# Nanobody mutants against a tyrosine–tRNA ligase domain

The target was the S4 RNA-binding domain of tyrosine–tRNA ligase from Lactobacillus acidophilus.

Target sequence: KNIVDFLVDTKIEPSKRQAREDVKNGAIYVNGDREQSVDFEVDPSSAFDGKYVIIRKGKRKYTLVTI

Starting nanobody binder, numbered sequentially: EVQLVESGGGLVQPGGSLRLSCAASGRTSGTKIMAWFRQAPGQEREFVAGIVIRSGYTLYADSVRGRFTNSRDNSKNTLYLQMNSLRAEDTAVYYCAAFVRQPTPNRRRAIYRYYWGQGTLVTVSS

Co-folded model of the target and the binder:
Amino acid sequence: KNIVDFLVDTKIEPSKRQAREDVKNGAIYVNGDREQSVDFEVDPSSAFDGKYVIIRKGKRKYTLVTI
Amino acid sequence: EVQLVESGGGLVQPGGSLRLSCAASGRTSGTKIMAWFRQAPGQEREFVAGIVIRSGYTLYADSVRGRFTNSRDNSKNTLYLQMNSLRAEDTAVYYCAAFVRQPTPNRRRAIYRYYWGQGTLVTVSS
């Protein structure tokens, strides 16, 4: 799943437009790494124990996503 | 590759406390998350607590929030789990895990490798 769709589907972002903007601006971290490509894929190979993805938005907003 | 060794498990009464340790060694520089999982007989392995290495941010399963504290000693590459107010349902083998980002030729995705310790048994007997 594309990172933009992932962020909207998990309700971390309110819209695809906001998600693209936040990714491009460097506000999104996946499992502790900043991801700035809107084409970045979030799939089971990116999930801890195949189940968990940790998303940081901005400075301190963390979400544990179970997939 | 990362090697993880857990210690500190044992037998404790309900309401008691234990402190688990996980010593990490090897090529630890790519580690993004360290975590504790547990598995009781006949059940799936479940997440207990995690720490994002770069920021120090800690996450907890709802079942342990307020009772368990996850912490890390950066100078010793050691992860700790302080377990307080233990209950019979906390009985399980506890595993330390490291989630390590692998080099990839394709920057559109991340591939991670998991390293697990052997586990340490915690028994809370009523």

All structures and binding effects here, however plausible, were predicted rather than measured.

## 1. R54S

With R54S in CDR2, the binder's affinity was predicted to rise. Arginine and serine both only grazed target G32, and binder Y114 lost its contact with target F48, so the contacts did not explain the gain. This mutant became the parent sequence.

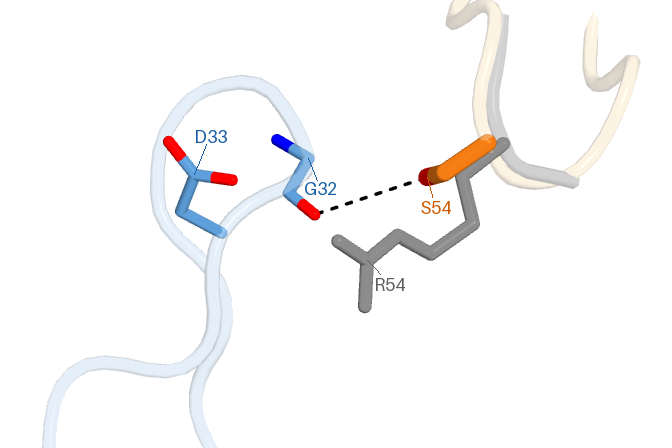
R54S near target G32 and D33, with the old side chain gray, the new one orange and target residues blue. Dashes in these pictures mark polar contacts in a single prediction; some don't hold up in repeat predictions, and the text doesn't count them.

## 2. Y114T

Under Y114T in CDR3, modelled binding was better. Tyrosine had rested against target D49 and hydrogen-bonded to the G50 backbone, whereas threonine lay against target F48. Binder A35 also gained contact with F48 while binder F47 lost it, and binder V52 and F99 reached target Y62 and S46, respectively. The smaller side chain may have let the binder settle better around F48. Y114T was kept.

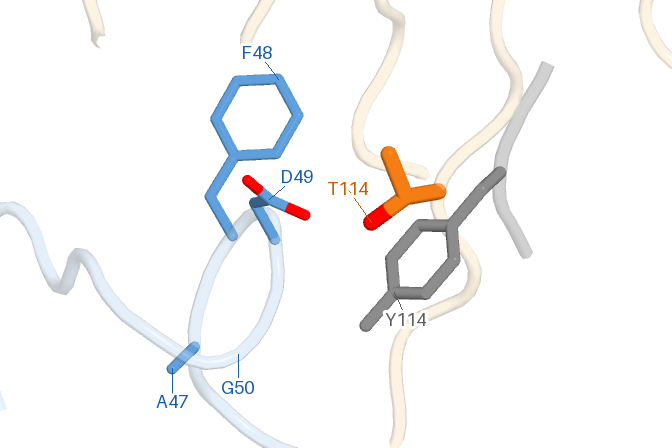
Y114T beside target A47, F48, D49 and G50.

## 3. L59Q, R101Q and R107K

The mutant combining L59Q in CDR2 with R101Q and R107K in CDR3 had far lower predicted affinity than the parent sequence. Glutamine 59 kept leucine's contact with target L64 but lost I54. Glutamine 101 gave up arginine's salt bridges to target D33 and E35, while position 107 only brushed target F40 with either residue. Lost hydrophobic contact and lost charge pairing were both plausible causes, but could not be separated. None of the mutations was retained.

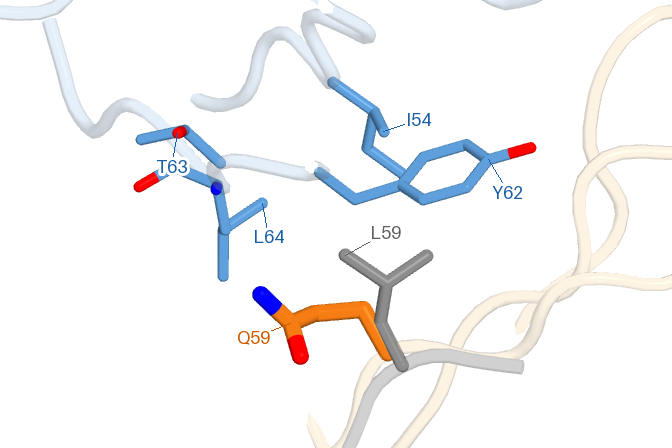
L59Q beside target I54, Y62, T63 and L64.

## 4. A98E

A98E in CDR3 resulted in a large predicted loss of binding. Alanine had lightly touched target F48, and glutamate found no stable partner. The binder shifted, separating its K32 from target D33 and its I33 from target N31, and new contacts elsewhere evidently did not compensate. A larger, charged side chain probably fitted poorly here. The parent sequence stood.

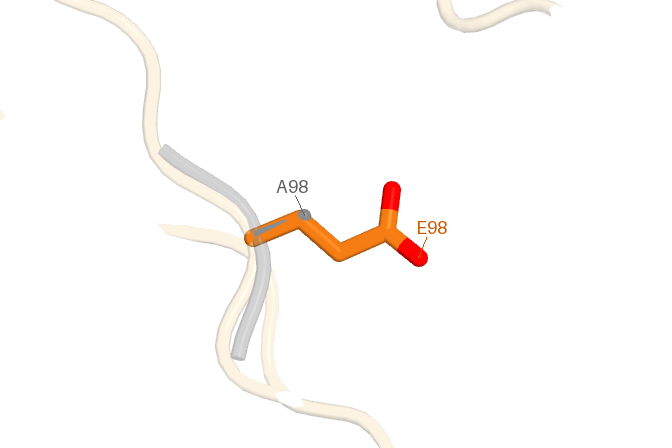
A98E, with the old binder laid onto the new pose and no target residue near enough to draw.

## 5. R108K

The CDR3 mutant R108K was expected to bind about as tightly as the parent sequence. Lysine preserved the contact with target D39 and the backbone-to-backbone hydrogen bond with target E41, but lost arginine's salt bridge to E41. That bridge apparently mattered little. Arginine stayed.

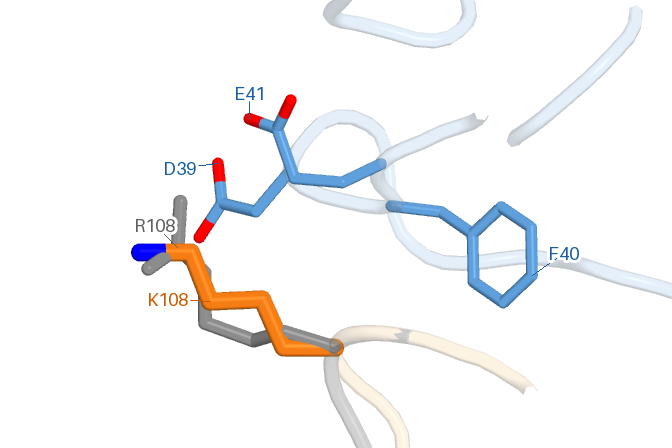
R108K beside target D39, F40 and E41.

## 6. K32R, L59F and P105S

When the binder carried K32R in CDR1, L59F in CDR2 and P105S in CDR3, its computed affinity rose. Arginine 32 maintained the salt bridge to target D33, phenylalanine 59 covered target I54 and L64 as leucine had, and position 105 had no lasting target contact either way. Binder A110 and Y112 lost backbone hydrogen bonds to target S46 and S45, and binder V52 left target Y62. The aromatic ring may have filled the hydrophobic patch better, but no mutation could be credited alone. All three entered the parent sequence.

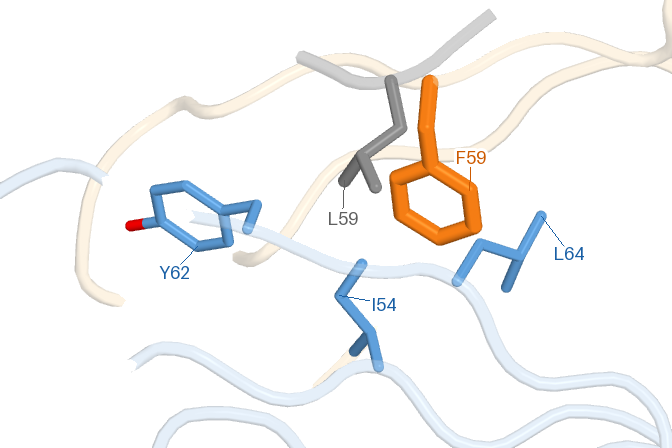
L59F beside target I54, Y62 and L64.

## 7. Y112Q

Under Y112Q in CDR3, predicted binding was worse. Tyrosine had hydrogen-bonded to target N31 and nestled against N31 and S46. The mutant adopted a different pose, with glutamine touching target N31 and F48 and making a backbone-to-backbone hydrogen bond with D49. The ring and its hydrogen bond had probably helped hold the original arrangement. Tyrosine was retained.

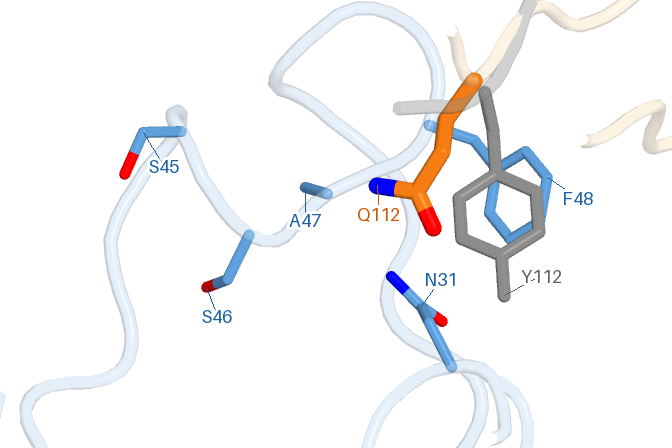
Y112Q near target N31, S45, S46, A47 and F48, with the old binder laid onto the new pose.

## 8. V52R

The CDR2 mutant V52R showed a large decrease in modelled affinity. Valine had sat against target I54, whereas arginine reached toward target Y29 and G32 and came close to the positively charged R56. Trading a hydrophobic contact for charge repulsion likely outweighed the hydrogen bonds gained by binder A110 and Y112. The mutation was dropped.

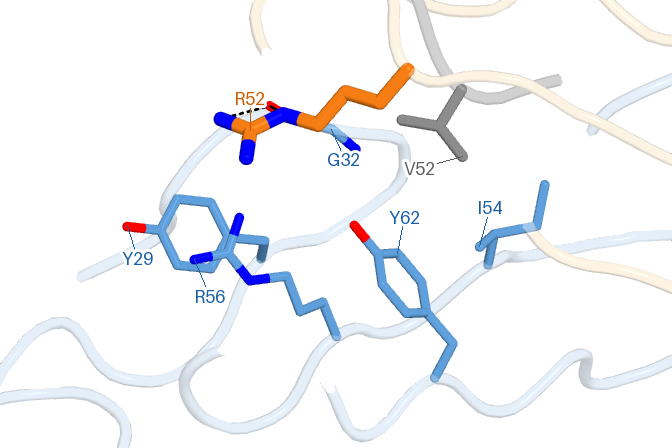
V52R among target Y29, G32, I54, R56 and Y62.

## 9. R109I

Introducing R109I into CDR3 brought a predicted loss of binding. Arginine had formed a salt bridge with target D43 and a hydrogen bond with S45. Isoleucine could make neither and only skimmed target F40 and E41, suggesting that this site favored a long, positive side chain. The parent sequence was unchanged.

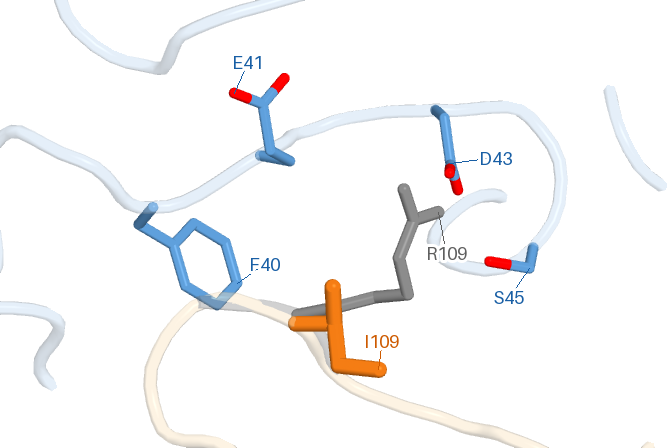
R109I near target F40, E41, D43 and S45.

## 10. S54R

The CDR2 reversion S54R was expected to bind about as well as the parent sequence. Serine by now hydrogen-bonded to the backbone of target G32, and arginine replaced that bond with a salt bridge to target D33. These interactions may have been of similar worth, so serine's earlier advantage seemed to depend on the surrounding sequence. Serine stayed.

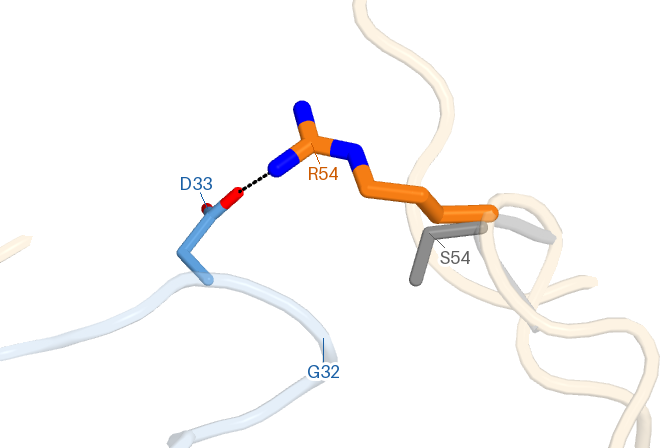
S54R beside target G32 and D33.

## 11. I33F

With I33F in CDR1, predicted affinity fell. Isoleucine had touched target N31, F48 and I54, and phenylalanine lost N31. Binder V52 and F59 gained contact with target Y62, but binder F37 and F99 parted from target D49 and S46, respectively. The ring may have been too bulky to sit here without displacing its neighbors. It was not kept.

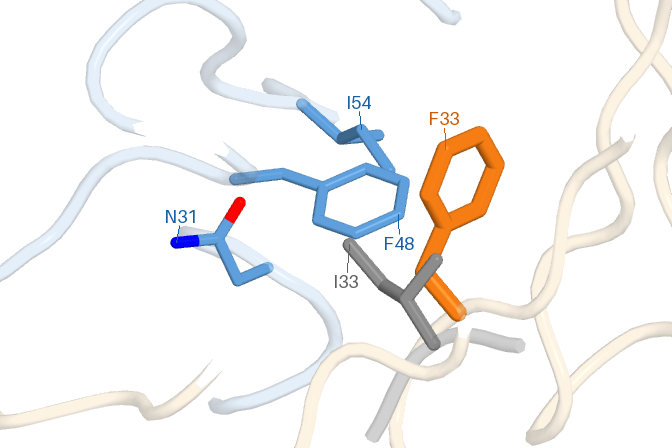
I33F among target N31, F48 and I54.

## 12. Y57L

Under Y57L in CDR2, computed binding was worse. Both side chains leaned against target Y62, so the contacts alone did not account for the loss. An aromatic ring may simply have matched that tyrosine better. Y57 remained in the parent sequence.

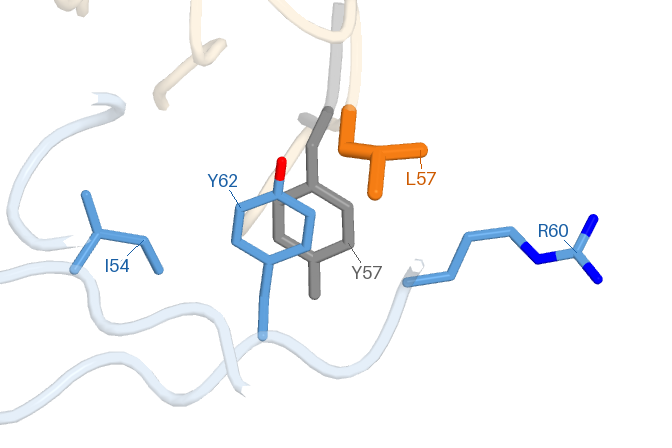
Y57L near target I54, R60 and Y62.

## 13. F59N

The CDR2 mutant F59N had much lower predicted affinity than the parent sequence. Phenylalanine had spanned target I54 and L64, but asparagine reached only L64, like glutamine in mutant 3. Backbone hydrogen bonds regained by binder A110 and Y112 did not offset the change. With position 59 now mutated alone, the result suggested that this patch needed a sizeable hydrophobic partner. Phenylalanine was retained.

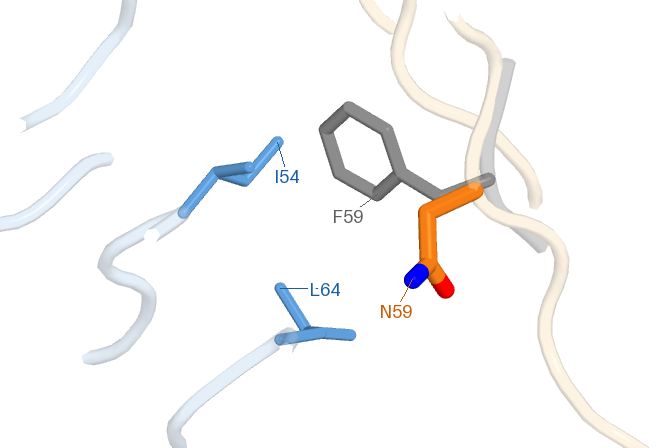
F59N beside target I54 and L64.

## 14. R108Y

Placing R108Y in CDR3 produced essentially no change in predicted binding. Tyrosine lost the salt bridge that arginine now made with target D39, but kept contact with D39 and the backbone hydrogen bond to target E41. Together with R108K, this suggested that those retained contacts mattered more than charge. The parent sequence stood.

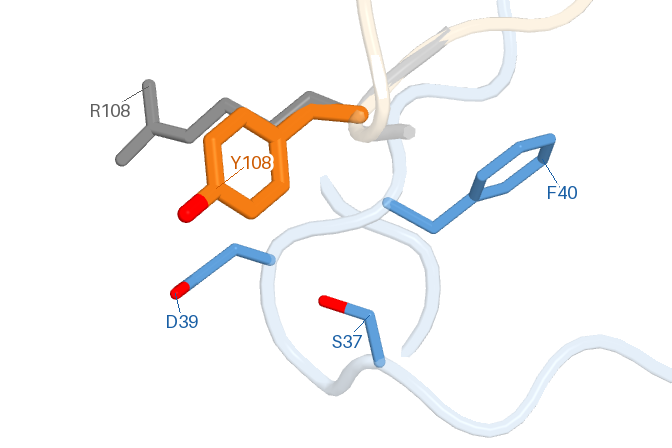
R108Y near target S37, D39 and F40.

## 15. A97W, R109H and A110F

The CDR3 mutant carrying A97W, R109H and A110F was expected to bind far more weakly than the parent sequence. Tryptophan 97 still touched target F48, but histidine 109 lost target D43 and S45, and phenylalanine 110 lost target F40. Contacts also rearranged elsewhere, with binder I33, A35 and F37 leaving target I54, F48 and Y52, respectively. Crowding may have added to the loss of the salt bridge, though no single cause was isolated. The mutations were discarded.

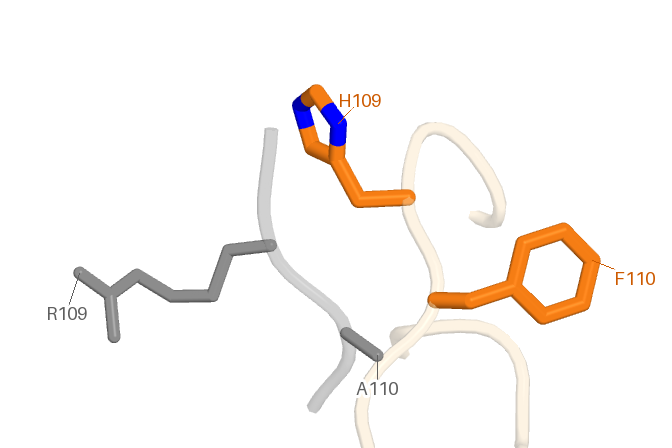
R109H and A110F, with the old binder laid onto the new pose and no target residue near enough to draw.

## 16. Y57A, R108L and Y112Q

With Y57A in CDR2 and R108L and Y112Q in CDR3, modelled affinity fell sharply. Alanine 57 scarcely reached target Y62, and leucine 108 lost target D39 and E41. Glutamine 112 exchanged target N31 and S46 for F48 and the D49 backbone. The binder shifted, breaking the salt bridge between its R32 and target D33. Y112Q had already been unfavorable alone, but its share here was unknown. The parent sequence was kept.

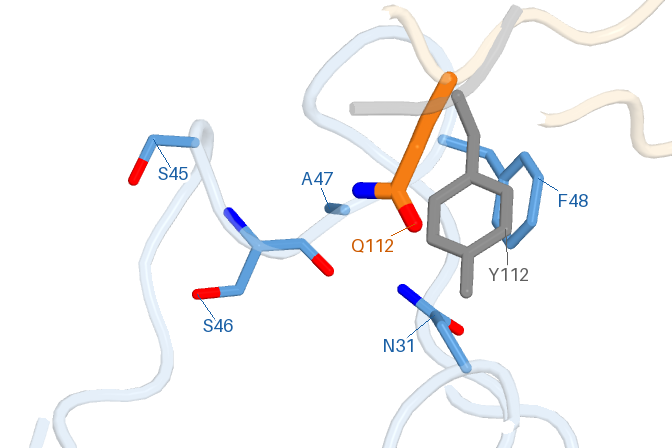
Y112Q near target N31, S45, S46, A47 and F48, with the old binder laid onto the new pose.

## Final design and target preferences

The best design was mutant 6, carrying K32R, R54S, L59F, P105S and Y114T. It was predicted to bind far better than the starting nanobody, with a confidently modelled interface.

Final sequence: EVQLVESGGGLVQPGGSLRLSCAASGRTSGTRIMAWFRQAPGQEREFVAGIVISSGYTFYADSVRGRFTNSRDNSKNTLYLQMNSLRAEDTAVYYCAAFVRQPTSNRRRAIYRTYWGQGTLVTVSS

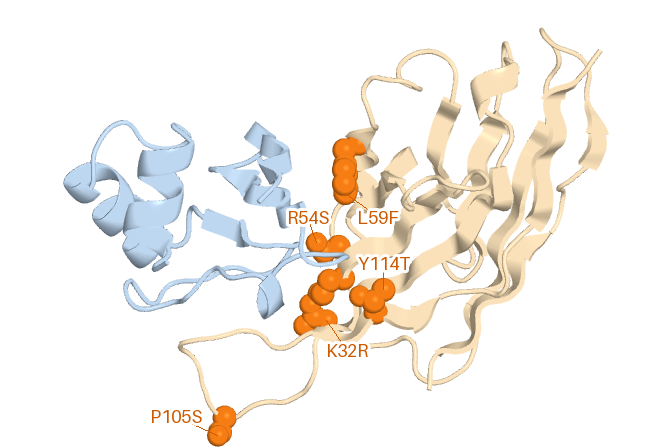
The final complex, with the target pale blue, the binder pale orange and side chains that differ from the start as orange spheres.

The predictions favored close hydrophobic cover of the target's nonpolar surface. Binder I33, A35, F37, A97, F99 and T114 surrounded target F48, with isoleucine preferred to phenylalanine at 33 and threonine to tyrosine at 114. Target I54 and L64 suited compact hydrophobic residues at binder positions 33 and 52 and a larger one at 59. Tyrosine was favored at binder 57, against target Y62, and at 112, against target N31 and S46.

Acidic target residues were met by positive side chains: binder R32 and R101 at D33, R101 at E35, R109 at D43 and framework R45 at D49. Of these, only R109 was replaced on its own, at a predicted cost. Binder position 108 tolerated arginine, lysine or tyrosine, each preserving the backbone bond to target E41, and position 54 accepted serine or arginine in the final background.

The predictions argued against polar residues at binder 59, arginine at 52 near target R56, glutamate at 98 and, less certainly, added bulk at 97 and 110.